Target, a DUF2384 domain-containing protein: MKHIKRYHVQENALMIVEDPGAAYVAGSGYFDFIQLSRSGILKRALLNLSRQLSFSLSELAQVLHISERTLQRYSDDAKLSADTSERAILLSRLYQRGTAVFGDLENFKEWMRTPLPAFNYQLPISLLDTTFGFQLIQDELGRIEHGLFA

Starting minibinder: MPRPGAVLLPDEFRRYLHQLKRVYRAQEQLFLALVLEPGPIASAIEAKYKAILDDADAQLDQDDRDEAAAAQ

Backbone model:
Amino acid sequence: MKHIKRYHVQENALMIVEDPGAAYVAGSGYFDFIQLSRSGILKRALLNLSRQLSFSLSELAQVLHISERTLQRYSDDAKLSADTSERAILLSRLYQRGTAVFGDLENFKEWMRTPLPAFNYQLPISLLDTTFGFQLIQDELGRIEHGLFA
Amino acid sequence: MPRPGAVLLPDEFRRYLHQLKRVYRAQEQLFLALVLEPGPIASAIEAKYKAILDDADAQLDQDDRDEAAAAQ
């Protein structure tokens, strides 16, 4: 008589988004994001991120609180300001979490561009120009992840 | 994506592991996009995700061997 093998989804499957791997290997966790923000990310890094997320230049400029013209003037090797770098890091972390919650980056990207009742039929991506918008999206991801059954 | 603590049958678990690998690859790329310079930070990120992906592959390989043994 055979027993059907059962498998348990690990409790830490989604924790990698909130616990940057480089921080644990190279030093204290959250402080590596502070360090990265202060040293500044390269414009080329920002453009790489925007391509992966399918952001237009206009959308990227709005999230970063700079004009499109200002963004275009940076050389590819220029380091962005600490504030701009912090916003880029927050954007990357949001999409890392959304990927884990949805199980797929492309599905999460589509959700971010879908008018949703939870956001008064605004696109979630249009809310990213404010910290409150980031928090509203994070809260909604929490509800999706845990559901009514949590 | 199934919730933490969910109980999966073998076919569901194999699909879960493949989905998990896609998620970790995407997360690694979004993280590495912020750190373009070669160096200790980029190497640490790559090593961590390599370990996670290798573990998922080991579980998939073990399942393949178990299925082959059960079919005999």
């Amino acid at each position: 008589m055979k027993h059907i093998k059962r498998y348990h989804v690990q409790e830490n499957a989604l924790m990698i988004v909130e616990d940057p791997g480089a921080a644990y290997v190279a030093g204290s966790g959250y402080f590596d994001f502070i360090q990265l923000s202060r040293s500044g990310i390269l414009k080329r890094a920002l453009l790489n991120l925007s391509r992966q997320l399918s952001f237009s230049l206009s959308e990227l400029a709005q999230v970063l609180h700079i004009s499109e013209r200002t963004l275009q003037r940076y050389s590819d090797d220029a380091k962005l300001s600490a504030d701009t770098s912090e916003r880029a890091i927050l954007l990357s972390r949001l999409y890392q979490r959304g990927t884990a919650v949805f199980g797929d980056l492309e599905n999460f990207k589509e959700w971010m561009r879908t008018p949703l009742p939870a956001f008064n039929y605004q696109l979630p991506i249009s809310l990213l120009d404010t910290t409150f918008g980031f928090q509203l999206i994070q809260d909604e991801l929490g509800r999706i992840e845990h559901g009514l059954f949590a | 994506m199934p919730r933490p603590g969910a109980v999966l049958l073998p076919d569901e678990f194999r699909r879960y592991l493949h989905q998990l690998k896609r998620v970790y690859r995407a997360q690694e790329q979004l993280f590495l996009a912020l750190v373009l310079e070669p160096g200790p930070i980029a190497s640490a990120i790559e090593a961590k995700y390599k370990a996670i992906l290798d573990d998922a592959d080991a579980q998939l390989d073990q399942d393949d061997r178990d299925e082959a043994a059960a079919a005999q």

Every structure and binding outcome here is a computed prediction, with no measurement behind it.

## Step 1: V23Q

V23, in the binder's first helix, rests against target T99, A100 and G103. Is V23Q expected to enhance or reduce affinity?

It is expected to reduce it. No reliable binding pose emerges, perhaps because glutamine is too long and polar for this spot. The starting design remains the template, the best design so far, on which each step builds.

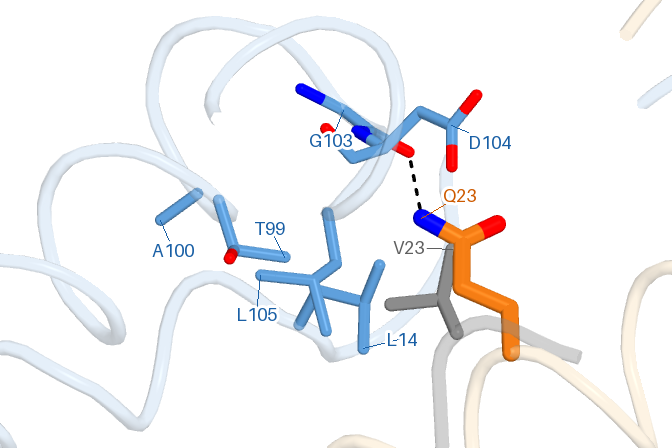
V23Q, with the old side chain gray, the new one orange, and target residues including T99, A100 and G103 blue. Only one of the repeated predictions is pictured each time, with dashes for its possible hydrogen bonds; the description keeps to bonds found in a majority of the models.

## Step 2: Y16V and L30N

In the first helix, Y16 touches target V9, while L30 nestles among target Q52, L53, Y95 and Q96. Are Y16V and L30N together bad news for binding?

Yes, the prediction is bad news. The variant cannot be placed with confidence. Lost hydrophobic surface is a likely cause, though neither swap can be blamed alone.

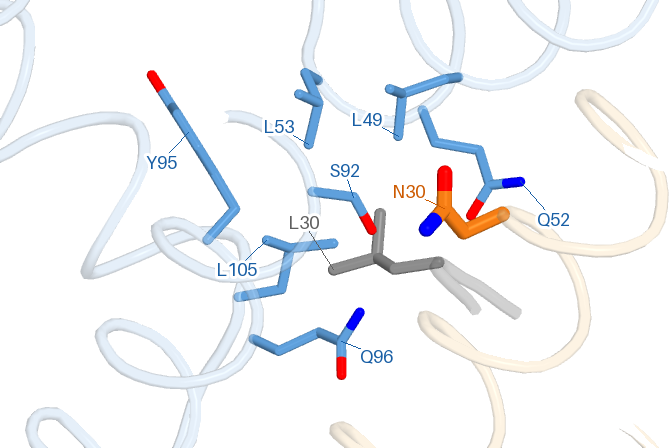
L30N, laid onto the template's pose, near target Q52, L53, Y95 and Q96.

## Step 3: Q29R and D63V

The backbone of first-helix Q29 hydrogen-bonds to target Q52, and second-helix D63 hydrogen-bonds to target Y7. Do Q29R and D63V give the target a stronger partner than the template?

Yes, a stronger partner is predicted, and both swaps are carried forward. R29 lies against Q52 and V63 against Y7. Binder D66 now hydrogen-bonds to that tyrosine, and binder K48 meets target P20. Added packing may explain the gain, but either swap could be responsible.

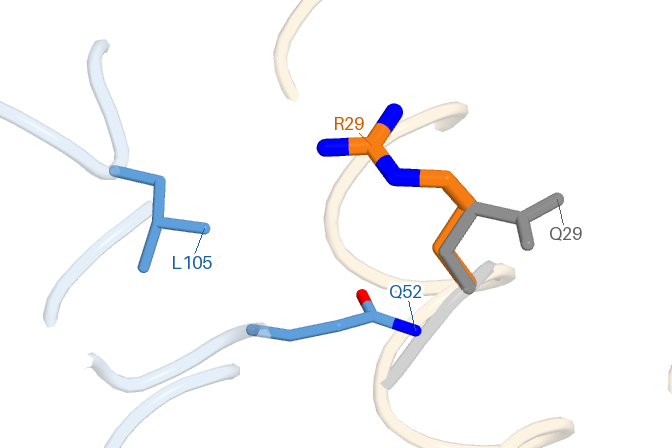
Q29R beside target Q52 and L105.

## Step 4: L36M

L36, in the loop between the binder's helices, contacts target R44 and A45. What does L36M mean for target engagement?

Probably no change in modelled engagement, so leucine stays. Methionine, similarly sized and hydrophobic, keeps both contacts, although binder L34 loses touch with target L49.

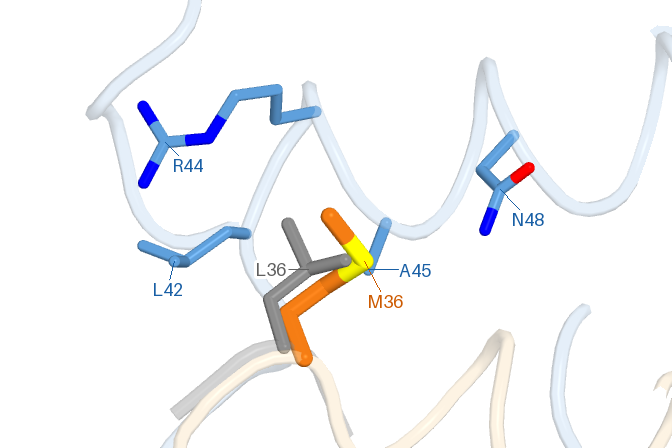
L36M beside target R44 and A45.

## Step 5: V23W

Binder V23 still sits against target T99, A100 and G103. Would the V23W variant bind better or worse than the template?

Far worse, by prediction, with no dependable pose. Tryptophan is hydrophobic but bulky, so this result and glutamine's together suggest that room is limited.

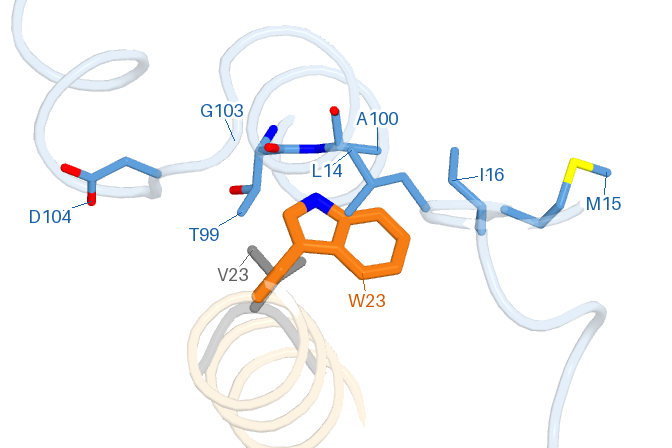
V23W near target L14, T99, A100 and G103.

## Step 6: Q72E

Q72, at the binder's C-terminus, has no lasting target contact. How does Q72E compare with the template?

It probably matches the template and is not kept. Glutamate also finds no steady partner, which may be why its charge matters little. Elsewhere, binder L20 gains contact with target A13.

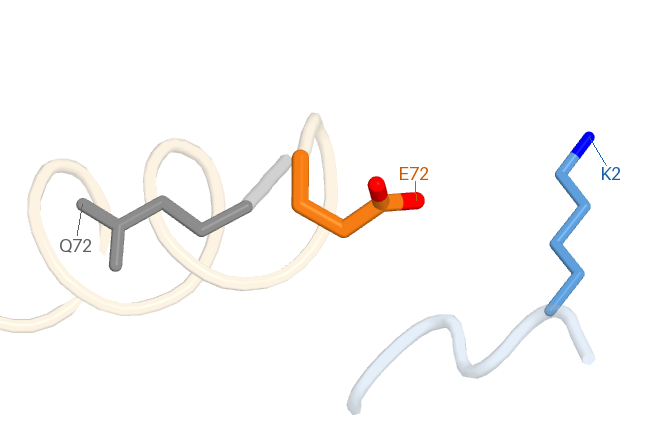
Q72E with target K2.

## Step 7: V7L

V7, on the binder's strand, leans on target R6. Is V7L expected to raise or lower affinity?

It is expected to do neither, so valine stays. Leucine reaches target H8 as well as R6, and binder M1 meets target L14. However, binder A6, Q27 and K48 lose packing against target V9, V17 and P20 respectively, possibly cancelling the gains.

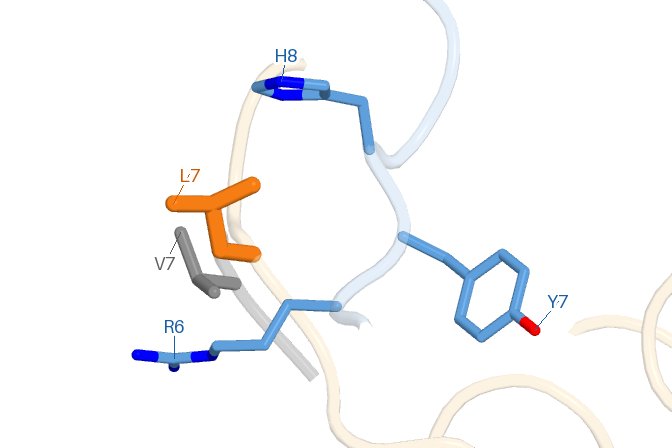
V7L alongside target R6, Y7 and H8.

## Step 8: F31A

F31, in the first helix, presses against target P20, F33 and Q96. Is F31A bad news for binding?

No, it is predicted to be good news, and it joins the template. Alanine only grazes target S92 and Q96. Binder A33 gains a backbone hydrogen bond to target N48, binder L34 trades target S92 for target I41, and the binder's own I41 meets target D32. Removing the ring may let its neighbours settle more snugly.

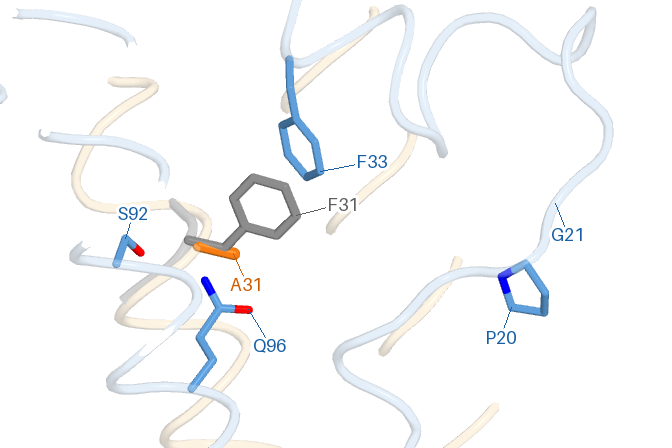
F31A among target P20, F33, S92 and Q96.

## Step 9: L34V

L34 ends the first helix among target I41, L49, A88 and I89. Does L34V give the target a stronger partner?

No, an equivalent one is predicted, so leucine stays. Valine holds on to target I41 and I89, apparently enough hydrophobic contact, although binder A33 loses its hydrogen bond to target N48.

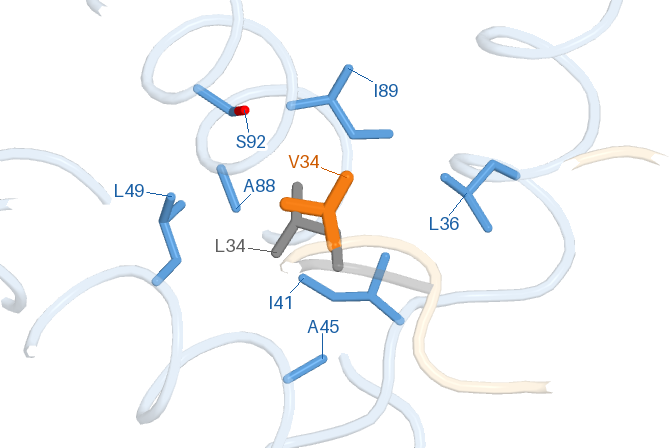
L34V among target I41, L49, A88 and I89.

## Step 10: P40I

P40, early in the binder's second helix, makes no consistent target contact. What follows from P40I for engagement?

Weaker engagement is predicted. Isoleucine has no steady partner either, so contacts do not explain the loss. Proline might help start the helix.

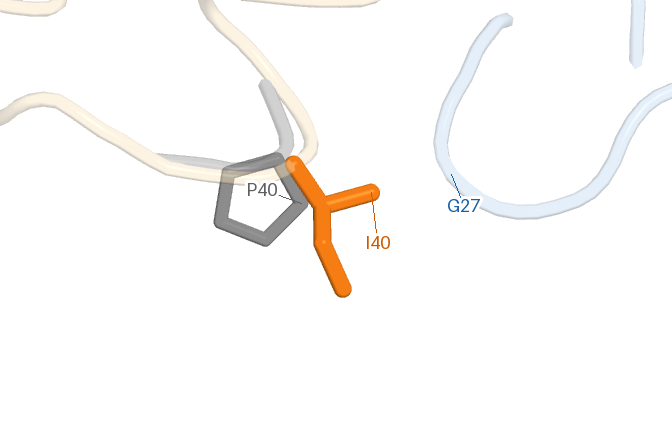
P40I with target G27.

## Step 11: V23D and L34Y

Binder V23 contacts target T99, A100 and G103, and binder L34 contacts target I41, L49, A88 and I89. Would V23D with L34Y bind better or worse than the template?

It is computed to bind far worse, with no trustworthy pose. Burying a charge at 23, crowding the site at 34, or both could be the cause.

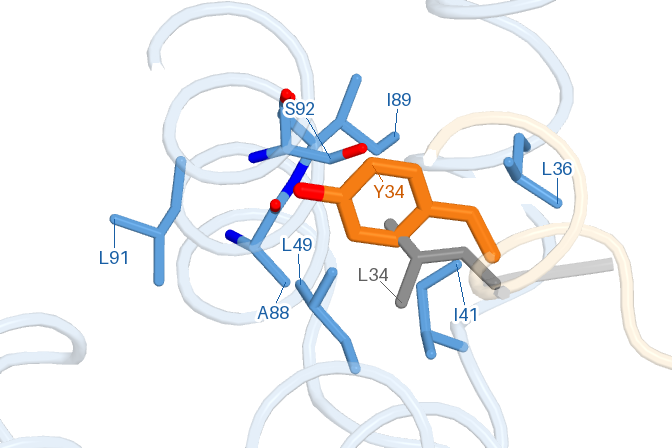
L34Y, overlaid on the template's pose, among target I41, L49, A88 and I89.

## Step 12: L36W and Q59N

Binder L36 lies against target R44 and A45, while second-helix Q59 just brushes target Q10. How does L36W with Q59N compare with the template?

It probably underperforms by a wide margin, and its placement is uncertain. Since methionine is tolerated at 36, tryptophan's bulk is a plausible cause, but Q59N cannot be excluded.

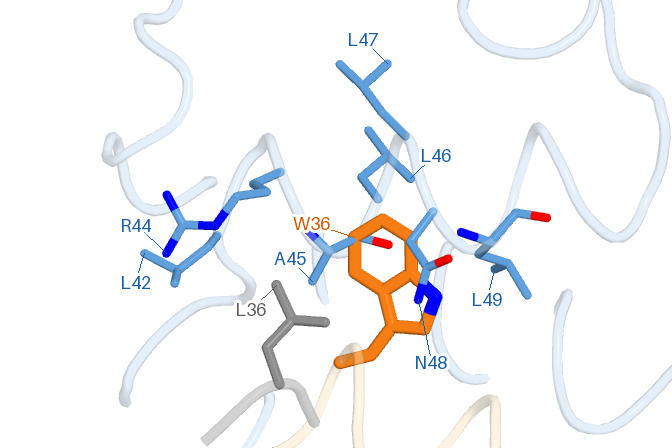
L36W, overlaid on the template's pose, near target R44, A45 and N48.

## Step 13: I52L

I52, in the second helix, touches target I16. Is I52L expected to enhance or reduce affinity?

It is expected to enhance it, and the swap is kept. Leucine touches the same residue, and binder Q19 gains packing against target G103. The different branching may fit this hydrophobic contact better.

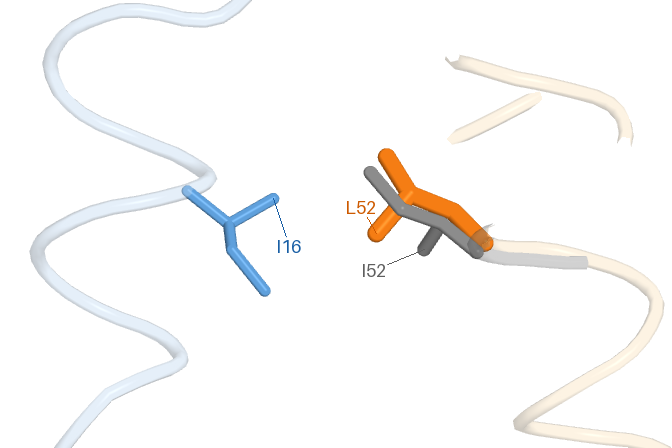
I52L beside target I16.

## Step 14: Y16E and A33S

Binder Y16 rests on target V9. First-helix A33 touches target L49 and hydrogen-bonds through its backbone to target N48. Are Y16E and A33S bad news for binding?

Yes, predicted binding weakens. S33 sits against N48 and L49, but E16 has no stable contact, and binder V7 and Q19 lose packing with target H8 and G103 respectively. Losing the aromatic ring may matter, though the swaps are not tested separately.

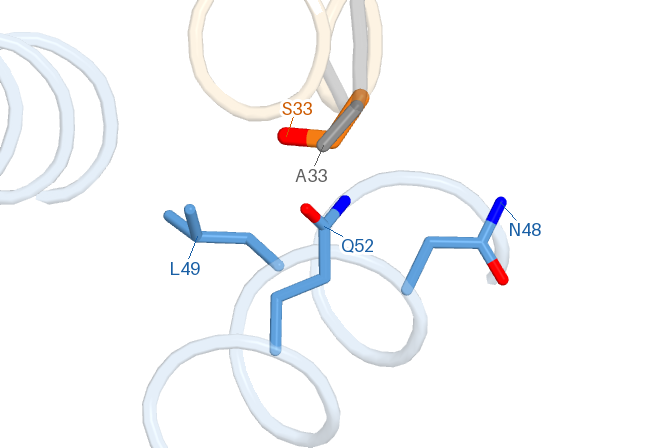
A33S near target N48, L49 and Q52.

## Step 15: A26T

A26, in the first helix, scarcely reaches target T99 and L105. Does A26T give the target a stronger partner?

Yes, a stronger one is predicted, and it becomes the template. Threonine packs against both residues, probably filling a small gap, although binder Q19 loses its packing against target G103.

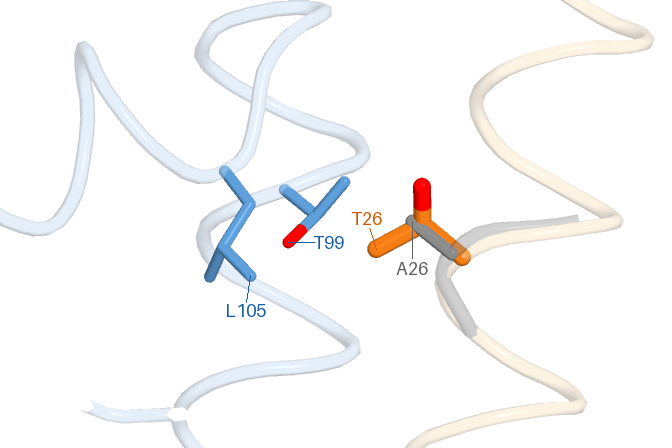
A26T beside target T99 and L105.

## Step 16: L34A

Binder L34 remains among target I41, L49, A88 and I89. What does L34A do to engagement?

Modelled engagement weakens. Alanine only skims target L36, I41 and A45. Binder E37 meets target L42, but binder Q19 and A33 lose their hydrogen bonds to target G103 and N48. Alanine seems too small for a site where valine suffices.

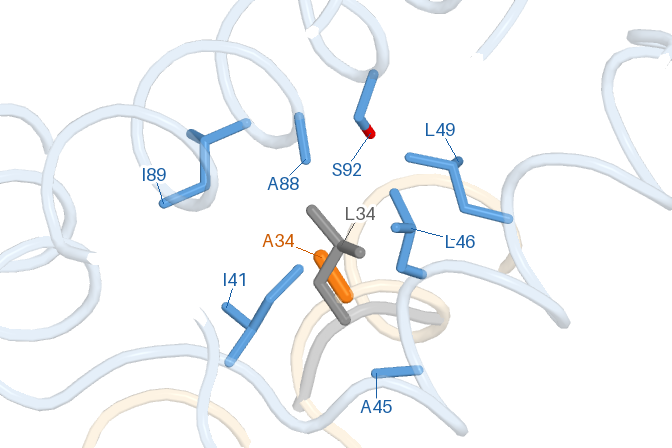
L34A among target I41, A45, L49 and I89.

## Step 17: A31L and A44V

Binder A31 lightly touches target S92 and Q96, and second-helix A44 sits against target G27. Would A31L with A44V bind better or worse than the template?

Worse, by prediction, so neither is kept. L31 reaches target F33 and binder Y49 meets target V17, but V44 loses target G27 and binder A33 loses its hydrogen bond to target N48. Extra bulk at either position may hold the helices away from the target.

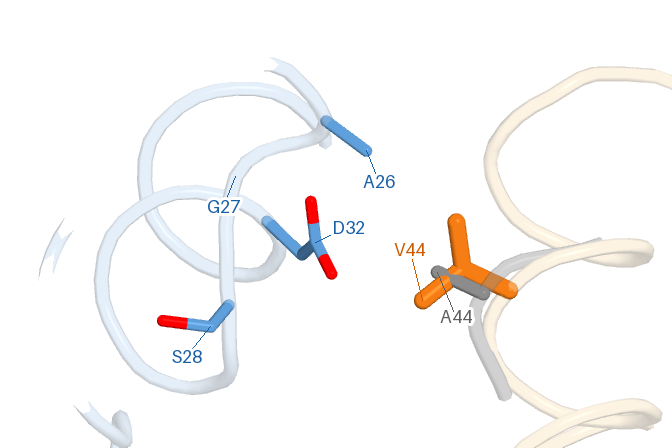
A44V near target A26, G27, S28 and D32.

## What the predictions favor

The best design carries A26T, Q29R, F31A, I52L and D63V, and is predicted to bind far better than the start: MPRPGAVLLPDEFRRYLHQLKRVYRTQERLALALVLEPGPIASAIEAKYKALLDDADAQLDQVDRDEAAAAQ

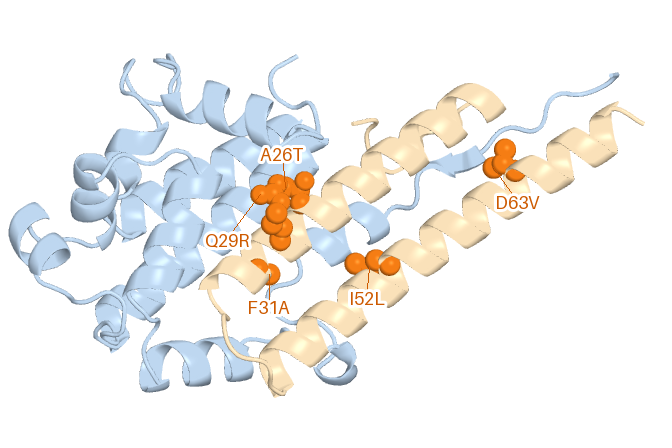
The final complex, with the target pale blue, the binder pale orange and side chains that differ from the start as orange spheres.

In the confidently modelled interface, binder G5, A6 and L8 pair backbones with the target strand at Y7 and V9, while the first helix supplies much of the packing. Along that helix, the predictions favor compact valine at 23, threonine at 26, small alanine at 31, and leucine or valine at 34. Beyond it, they favor leucine or methionine at 36, proline at 40 and leucine at 52. Support for the binder's aromatic Y16, hydrophobic L30 and V63, long R29 and small A44 comes only from paired swaps.

The predictions argue against larger side chains at 23, phenylalanine at 31 and alanine at 34. Less certainly, they disfavor acidic residues at 16 and 23 and bulky rings at 34 and 36. Overall, they favor mostly nonpolar side chains sized closely to each site.